Side-chain swaps in a minibinder against the flagellar chaperone FliS

This site on FliS, a flagellar secretion chaperone from Gammaproteobacteria, posed a problem of mixed chemistry. Its helices presented aliphatic side chains and glycines alongside charges of both signs, so a binder had to cover nonpolar surface while leaving the charged groups either paired or solvated.

Target sequence: MAVAPTNAALVMEENVNELTAHQVISLLLNGALERVSQAKACIRDGNEQDKVLLVQKILGIINGLRESLNMEAGGEIAVNLDSLYSYMTERLQTCQEKEEMLALTEVGKLIENVRQGWDGISVANAE

Starting minibinder, 82 residues: SAEAFKKMAQRFQGELHEILAKTTDPDIIKLSNELLALVQIVFKELEKAAKETDPYKRRKILQKVDAILDVIETEIGRIQAQ

Co-folded model of the target and the binder:
């Protein structure tokens, strides 16, 4: 099965042009980082309800980033990013309450590393 | 719900157009156009969700839409607070 008949998601990314697609991904990465920072603050403040909501938003953003990957065209980079996003999701979903600060800190560092690599890669290679 | 997400996207689109009509700040113009691109992605994803018959796949689309709308809302709020 060829990826060429892949649905509107691939066509939509190409139609938006490479610069806009790159910037959209950057916005999502920064949005996730901000919510990680906010979730950590909620833990320090004892605000459990907001922490739960923020973790849900982080997971939704990671899911969106994961689904944006072109696994066929992206080769090893796309596979490595998919594995990393999967790890982040699992880390946040399975950590025990007393490990939440460590899990968020680790996920935040991983997202920051992705963001730095994303910003430094040409749009043609980033997909 | 998909209808609620569509109404949110339409409202954000209107707010972004108003921001663009009033601002001369090139950084705000650039960000607003990027956010409008995200709004268009939301509309396309909502059309895809409306045609998707598998409830699991439809739910995954809506989860992505929810997260994208949350990012758009946050950034619009920052622009409007300036």
């Amino acid at each position: 099965m060829a990826v060429a008949p892949t649905n509107a998601a691939l066509v939509m990314e190409e139609n938006v042009n490479e610069l806009t697609a790159h910037q959209v991904i950057s916005l999502l990465l920064n949005g996730a980082l901000e919510r990680v920072s906010q979730a950590k603050a909620c833990i320090r403040d004892g605000n459990e309800q907001d922490k739960v909501l923020l973790v849900q938003k982080i997971l939704g953003i990671i899911n969106g980033l994961r689904e944006s990957l072109n696994m066929e065209a992206g080769g090893e980079i796309a596979v490595n990013l998919d594995s990393l996003y999967s790890y982040m999701t699992e880390r946040l979903q399975t950590c025990q309450e007393k490990e939440e600060m460590l899990a968020l800190t680790e996920v935040g560092k991983l997202i920051e590393n992705v963001r730095q690599g994303w910003d430094g890669i040409s749009v043609a290679n980033a997909e | 719900s998909a209808e609620a997400f569509k109404k949110m996207a339409q409202r954000f689109q209107g707010e972004l157009h108003e921001i663009l009509a009033k601002t001369t700040d090139p950084d705000i113009i650039k960000l607003s156009n990027e956010l409008l691109a995200l709004v268009q992605i939301v509309f396309k994803e909502l059309e895809k969700a409306a045609k998707e018959t598998d409830p699991y796949k439809r739910r995954k689309i809506l989860q992505k839409v929810d997260a994208i709308l949350d990012v758009i809302e946050t950034e619009i709020g920052r622009i409007q607070a300036q």

Structures and outcomes alike were computed rather than measured, with each swap judged from its predicted interface.

At the start, the binder's second helix laid Glu34 against target Gln23, and Leu38 and Ile41 against target Val24. Its third helix supplied the rest, covering target Gly60, Ile61 and Gly64 and forming salt bridges with target Glu34, Arg35, Lys57 and Glu67. This design served as the current lead until a swap improved on it.

1. D66G decreased predicted affinity. Binder Asp66 had formed a salt bridge with target Lys57, whereas glycine kept no stable contact, and the binder shifted on the target. Losing the charge pair probably mattered, as might glycine's low helix propensity.

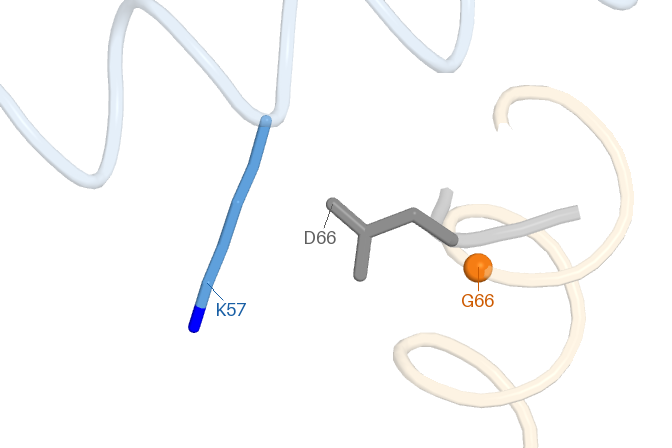
D66G beside target Lys57, with the old side chain in gray, the new one in orange and target residues in blue. Each close-up shows one of several predicted models, with close polar atoms joined by dashes; the text follows the consensus of the predictions, so the two can differ.

2. With A67Y, the binder was predicted to bind far more weakly. Its Ala67 had rested on target Gly60 and Ile61, and the tyrosine variant could not be placed reliably. A glycine lets a neighboring helix approach closely, which likely left no room for a ring.

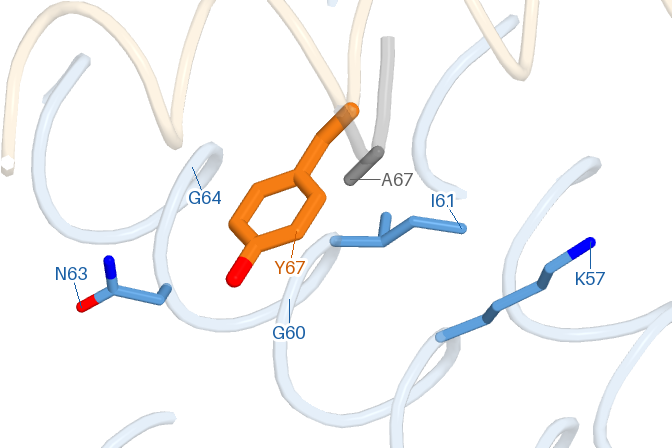
A67Y among target Lys57, Gly60, Ile61, Asn63 and Gly64.

3. D70E was computed to be unfavorable. Binder Asp70 had held target Arg35 through a salt bridge and a backbone hydrogen bond while leaning on target Lys57. Glutamate kept the charge, yet the binding mode became uncertain, suggesting that one extra methylene upset the geometry.

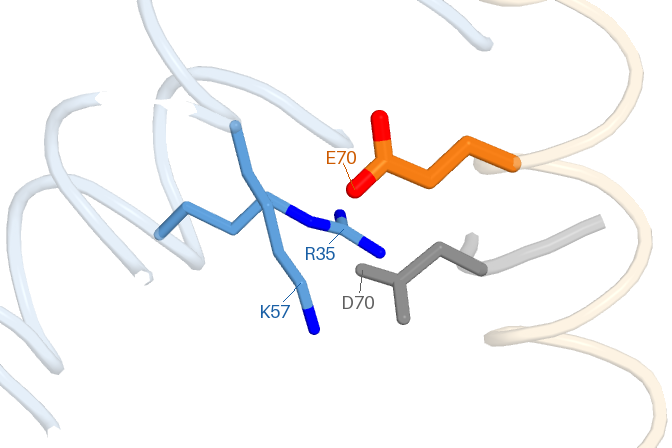
D70E with target Arg35 and Lys57.

4. K44L left predicted affinity about the same. Lys44, on the binder's second helix, had only grazed target Met12, and leucine found no lasting partner. Although the binder moved, the position seemed to contribute little, and the swap was not kept.

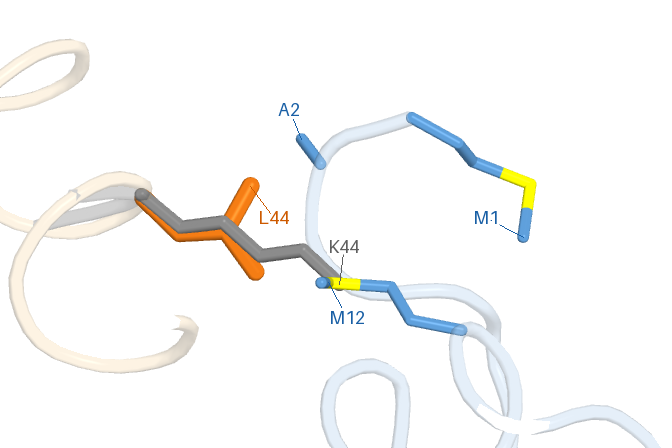
K44L near target Met1, Ala2 and Met12, with the old binder laid onto the new pose.

5. Predicted affinity decreased sharply with L38K. Binder Leu38 had made a hydrophobic contact with target Val24, and with lysine no dependable arrangement emerged. The likely cost was stripping water from a charge beside nonpolar surface.

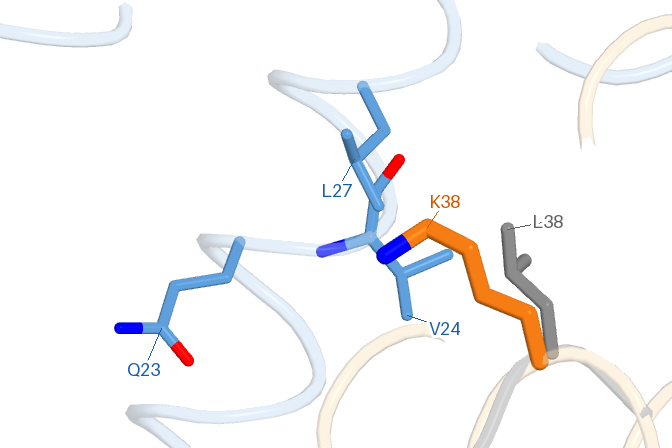
L38K laid onto the earlier pose, by target Gln23, Val24 and Leu27.

6. D70W was computed to be strongly unfavorable. The binder gave up the carboxylate that had paired with target Arg35, and its placement became doubtful. An indole cannot form that salt bridge and may also have crowded target Lys57.

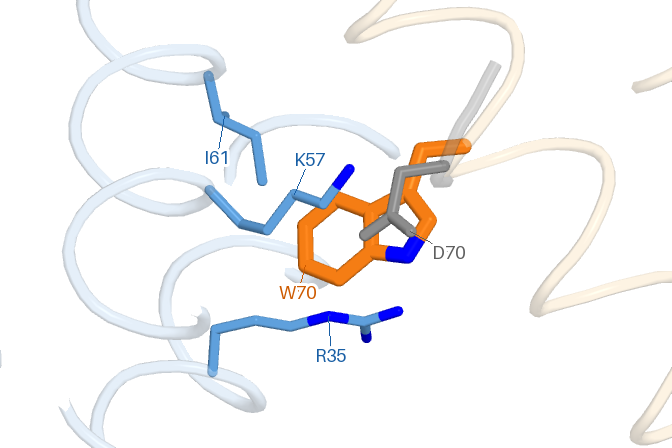
D70W with target Arg35, Lys57 and Ile61.

7. The V71Y variant was predicted to bind much more weakly. Binder Val71 had sat against target Ile61, one helical turn from binder Ala67. Tyrosine yielded no convincing complex, plausibly because this stretch of helix lay too close to the target for so large a side chain.

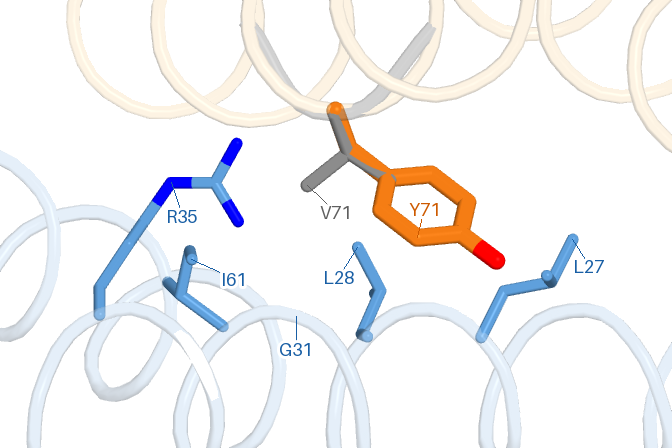
V71Y superposed on the earlier pose, among target Leu27, Leu28, Gly31, Arg35 and Ile61.

8. R78L brought a decrease in predicted affinity. Binder Arg78 had paired with target Glu34 from near the end of the third helix. Leucine offered that carboxylate nothing, which may explain why the binder no longer had a well-defined position.

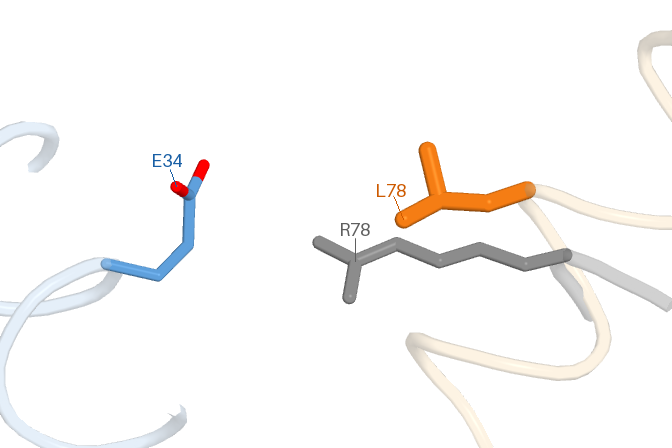
R78L opposite target Glu34.

9. L38W decreased predicted affinity greatly. Where binder Leu38 had fitted against target Val24, tryptophan left the docking unresolved. Taken with the lysine result, this suggested a need for moderate size as well as nonpolar character.

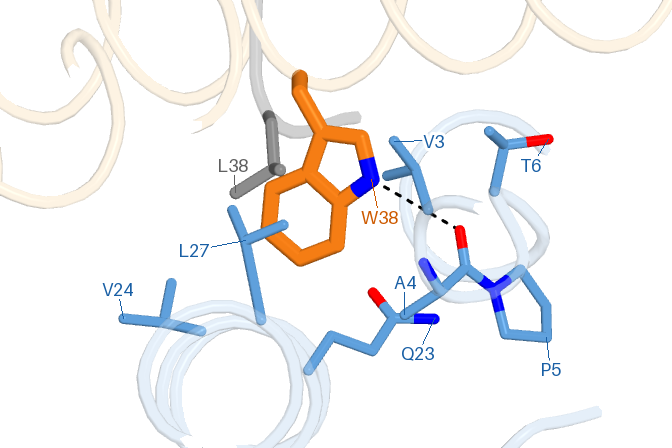
L38W with target Gln23, Val24 and Leu27 and the target segment from Val3 to Thr6.

10. With K64M, the binder was predicted to bind far more tightly. Its Lys64 had lain on target Gly64 and formed a salt bridge with target Glu67; methionine packed against both and against target Asn63. Binder Lys48 took over the bridge to Glu67, and binder Lys60 gained a backbone hydrogen bond to Asn63. A flexible, uncharged chain probably covered the glycine surface better while the acid still had a partner. This variant became the current lead.

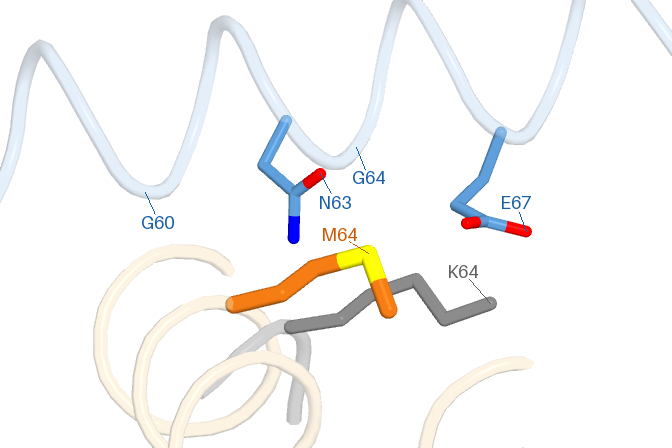
K64M with target Gly60, Asn63, Gly64 and Glu67.

11. E75K, made on the new lead, was computed to be highly unfavorable. Binder Glu75 had sat near the like charge of target Glu34, and lysine turned that apparent repulsion into a salt bridge. The contacts did not explain the result, a warning against judging a swap by one charge pair.

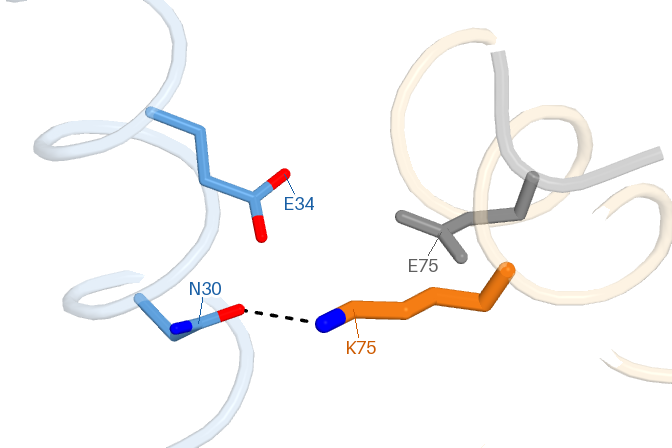
E75K near target Asn30 and Glu34.

12. A67L caused a large decrease in predicted affinity. In the current lead, binder Ala67 nestled among target Lys57, Gly60 and Ile61, but the leucine variant had no trustworthy placement. Since aliphatic and aromatic replacements fared alike, bulk was the probable cause.

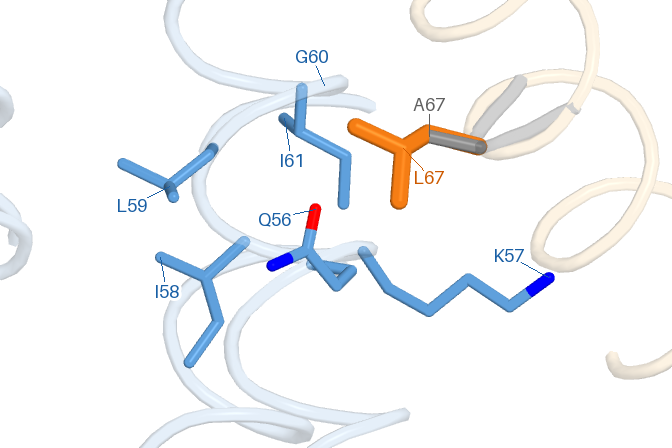
A67L laid onto the earlier pose, along target residues Gln56 to Ile61.

13. The D70Q variant was predicted to bind far more weakly. Glutamine can hydrogen bond, but it lacked the charge that binder Asp70 had presented to target Arg35, and the complex became ill-defined. The swaps at this position together implied that both charge and short reach mattered.

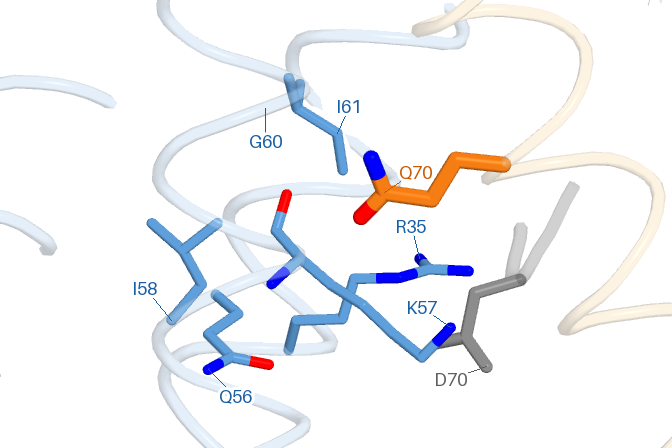
D70Q with target Arg35, Lys57, Ile61 and their neighbors.

14. V71Y, now in the K64M background, was again computed to be strongly unfavorable. The fit of binder Val71 against target Ile61 gave way to an uncertain binding mode. The methionine two turns away apparently could not compensate for the added bulk.

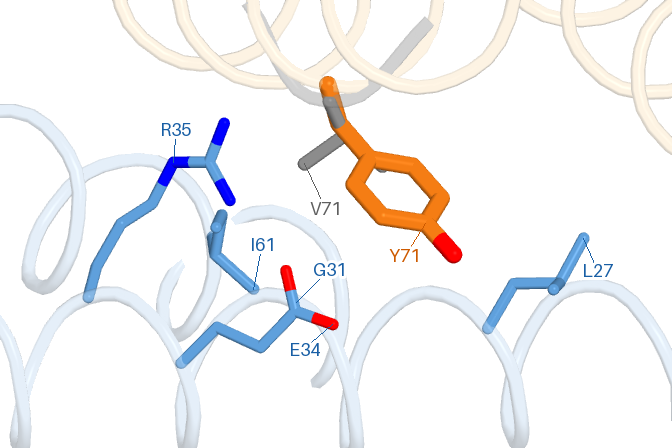
V71Y among target Leu27, Gly31, Glu34, Arg35 and Ile61.

15. Predicted affinity increased with E34I. Binder Glu34 had touched only target Gln23, while isoleucine also reached target Val24 and Leu27. Binder Val71 and Glu75 gained contact with Leu27 too. Replacing a carboxylate with a branched hydrocarbon seemed to consolidate a hydrophobic patch shared by two binder helices, and the swap joined K64M in the current lead.

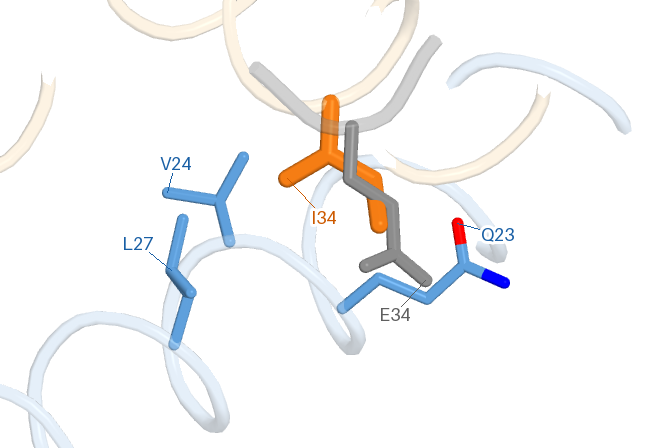
E34I beside target Gln23, Val24 and Leu27.

16. The I68H variant was predicted to bind more tightly. Binder Ile68 had scarcely reached target Leu28, whereas histidine packed against it, perhaps because a flat ring suited the space better than a branched chain. Binder Leu38 lost its contact with target Val24 in this round, but the swap was carried forward.

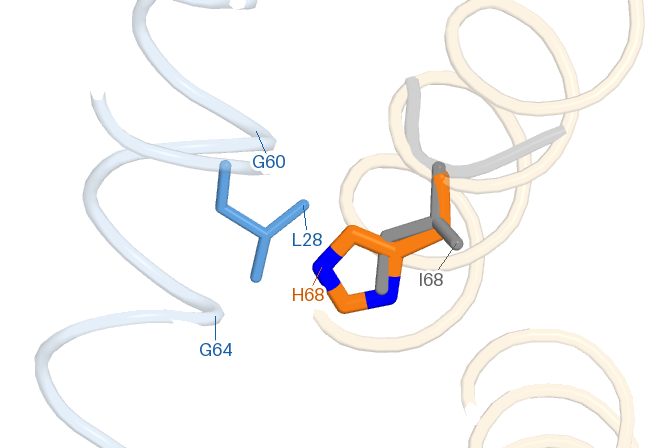
I68H with target Leu28, Gly60 and Gly64, the old binder superposed on the new pose.

17. A67G was computed to be roughly neutral. Binder Ala67 had packed against target Lys57, Gly60 and Ile61, while glycine only brushed Lys57 and Ile61. The binder shifted, and its Gln63 gained contacts with target Leu59 and Gly60 and a hydrogen bond to target Asn63, possibly offsetting the missing methyl. The current lead kept alanine.

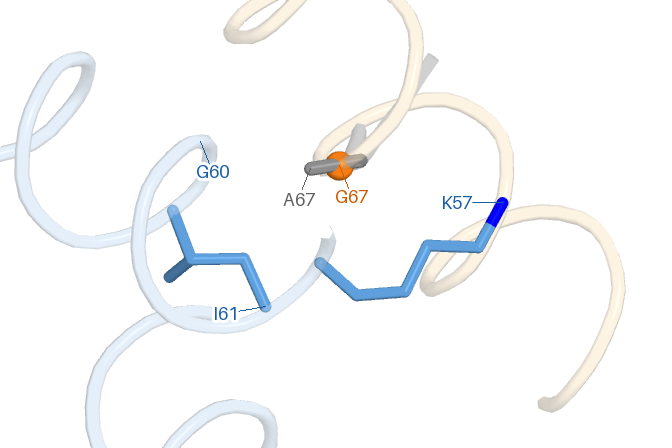
A67G facing target Lys57, Gly60 and Ile61.

The best design overall was E34I/K64M/I68H, with a confidently modelled interface and a predicted affinity far above that of the start.

Final sequence: SAEAFKKMAQRFQGELHEILAKTTDPDIIKLSNILLALVQIVFKELEKAAKETDPYKRRKILQMVDAHLDVIETEIGRIQAQ

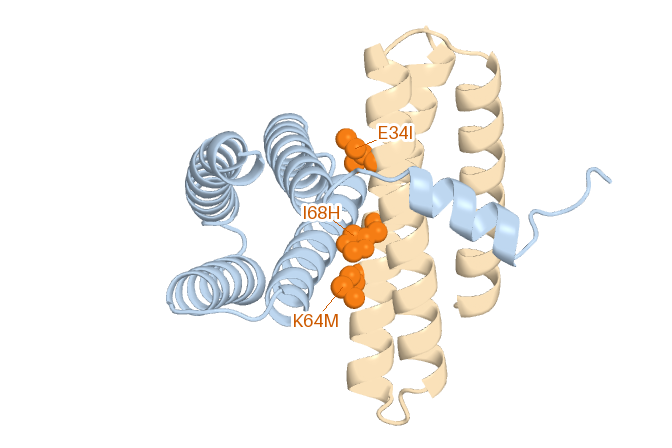
The whole final complex, with the target in pale blue, the binder in pale orange and side chains that differ from the start as orange spheres.

For this site on FliS, the predictions favored uncharged, medium-sized binder side chains over the nonpolar surface: Ile34 on target Val24 and Leu27, Leu38 and His68 on target Leu28, Val71 on target Leu27 and Ile61, and Met64 over target Gly64. Binder position 67, opposite target Gly60, needed to stay as small as alanine or glycine.

Around that packing, they favored salt bridges from binder Asp66, Asp70 and Arg78 to target Lys57, Arg35 and Glu34, respectively, with Asp70 not tolerating even glutamate. Binder Lys48 paired with target Glu67 and binder Thr74 hydrogen bonded to target Arg35, though neither was varied. The predictions argued against giving the binder more bulk at 67, tyrosine at 71, lysine or tryptophan at 38, or lysine at 75, however attractive that last charge pair looked.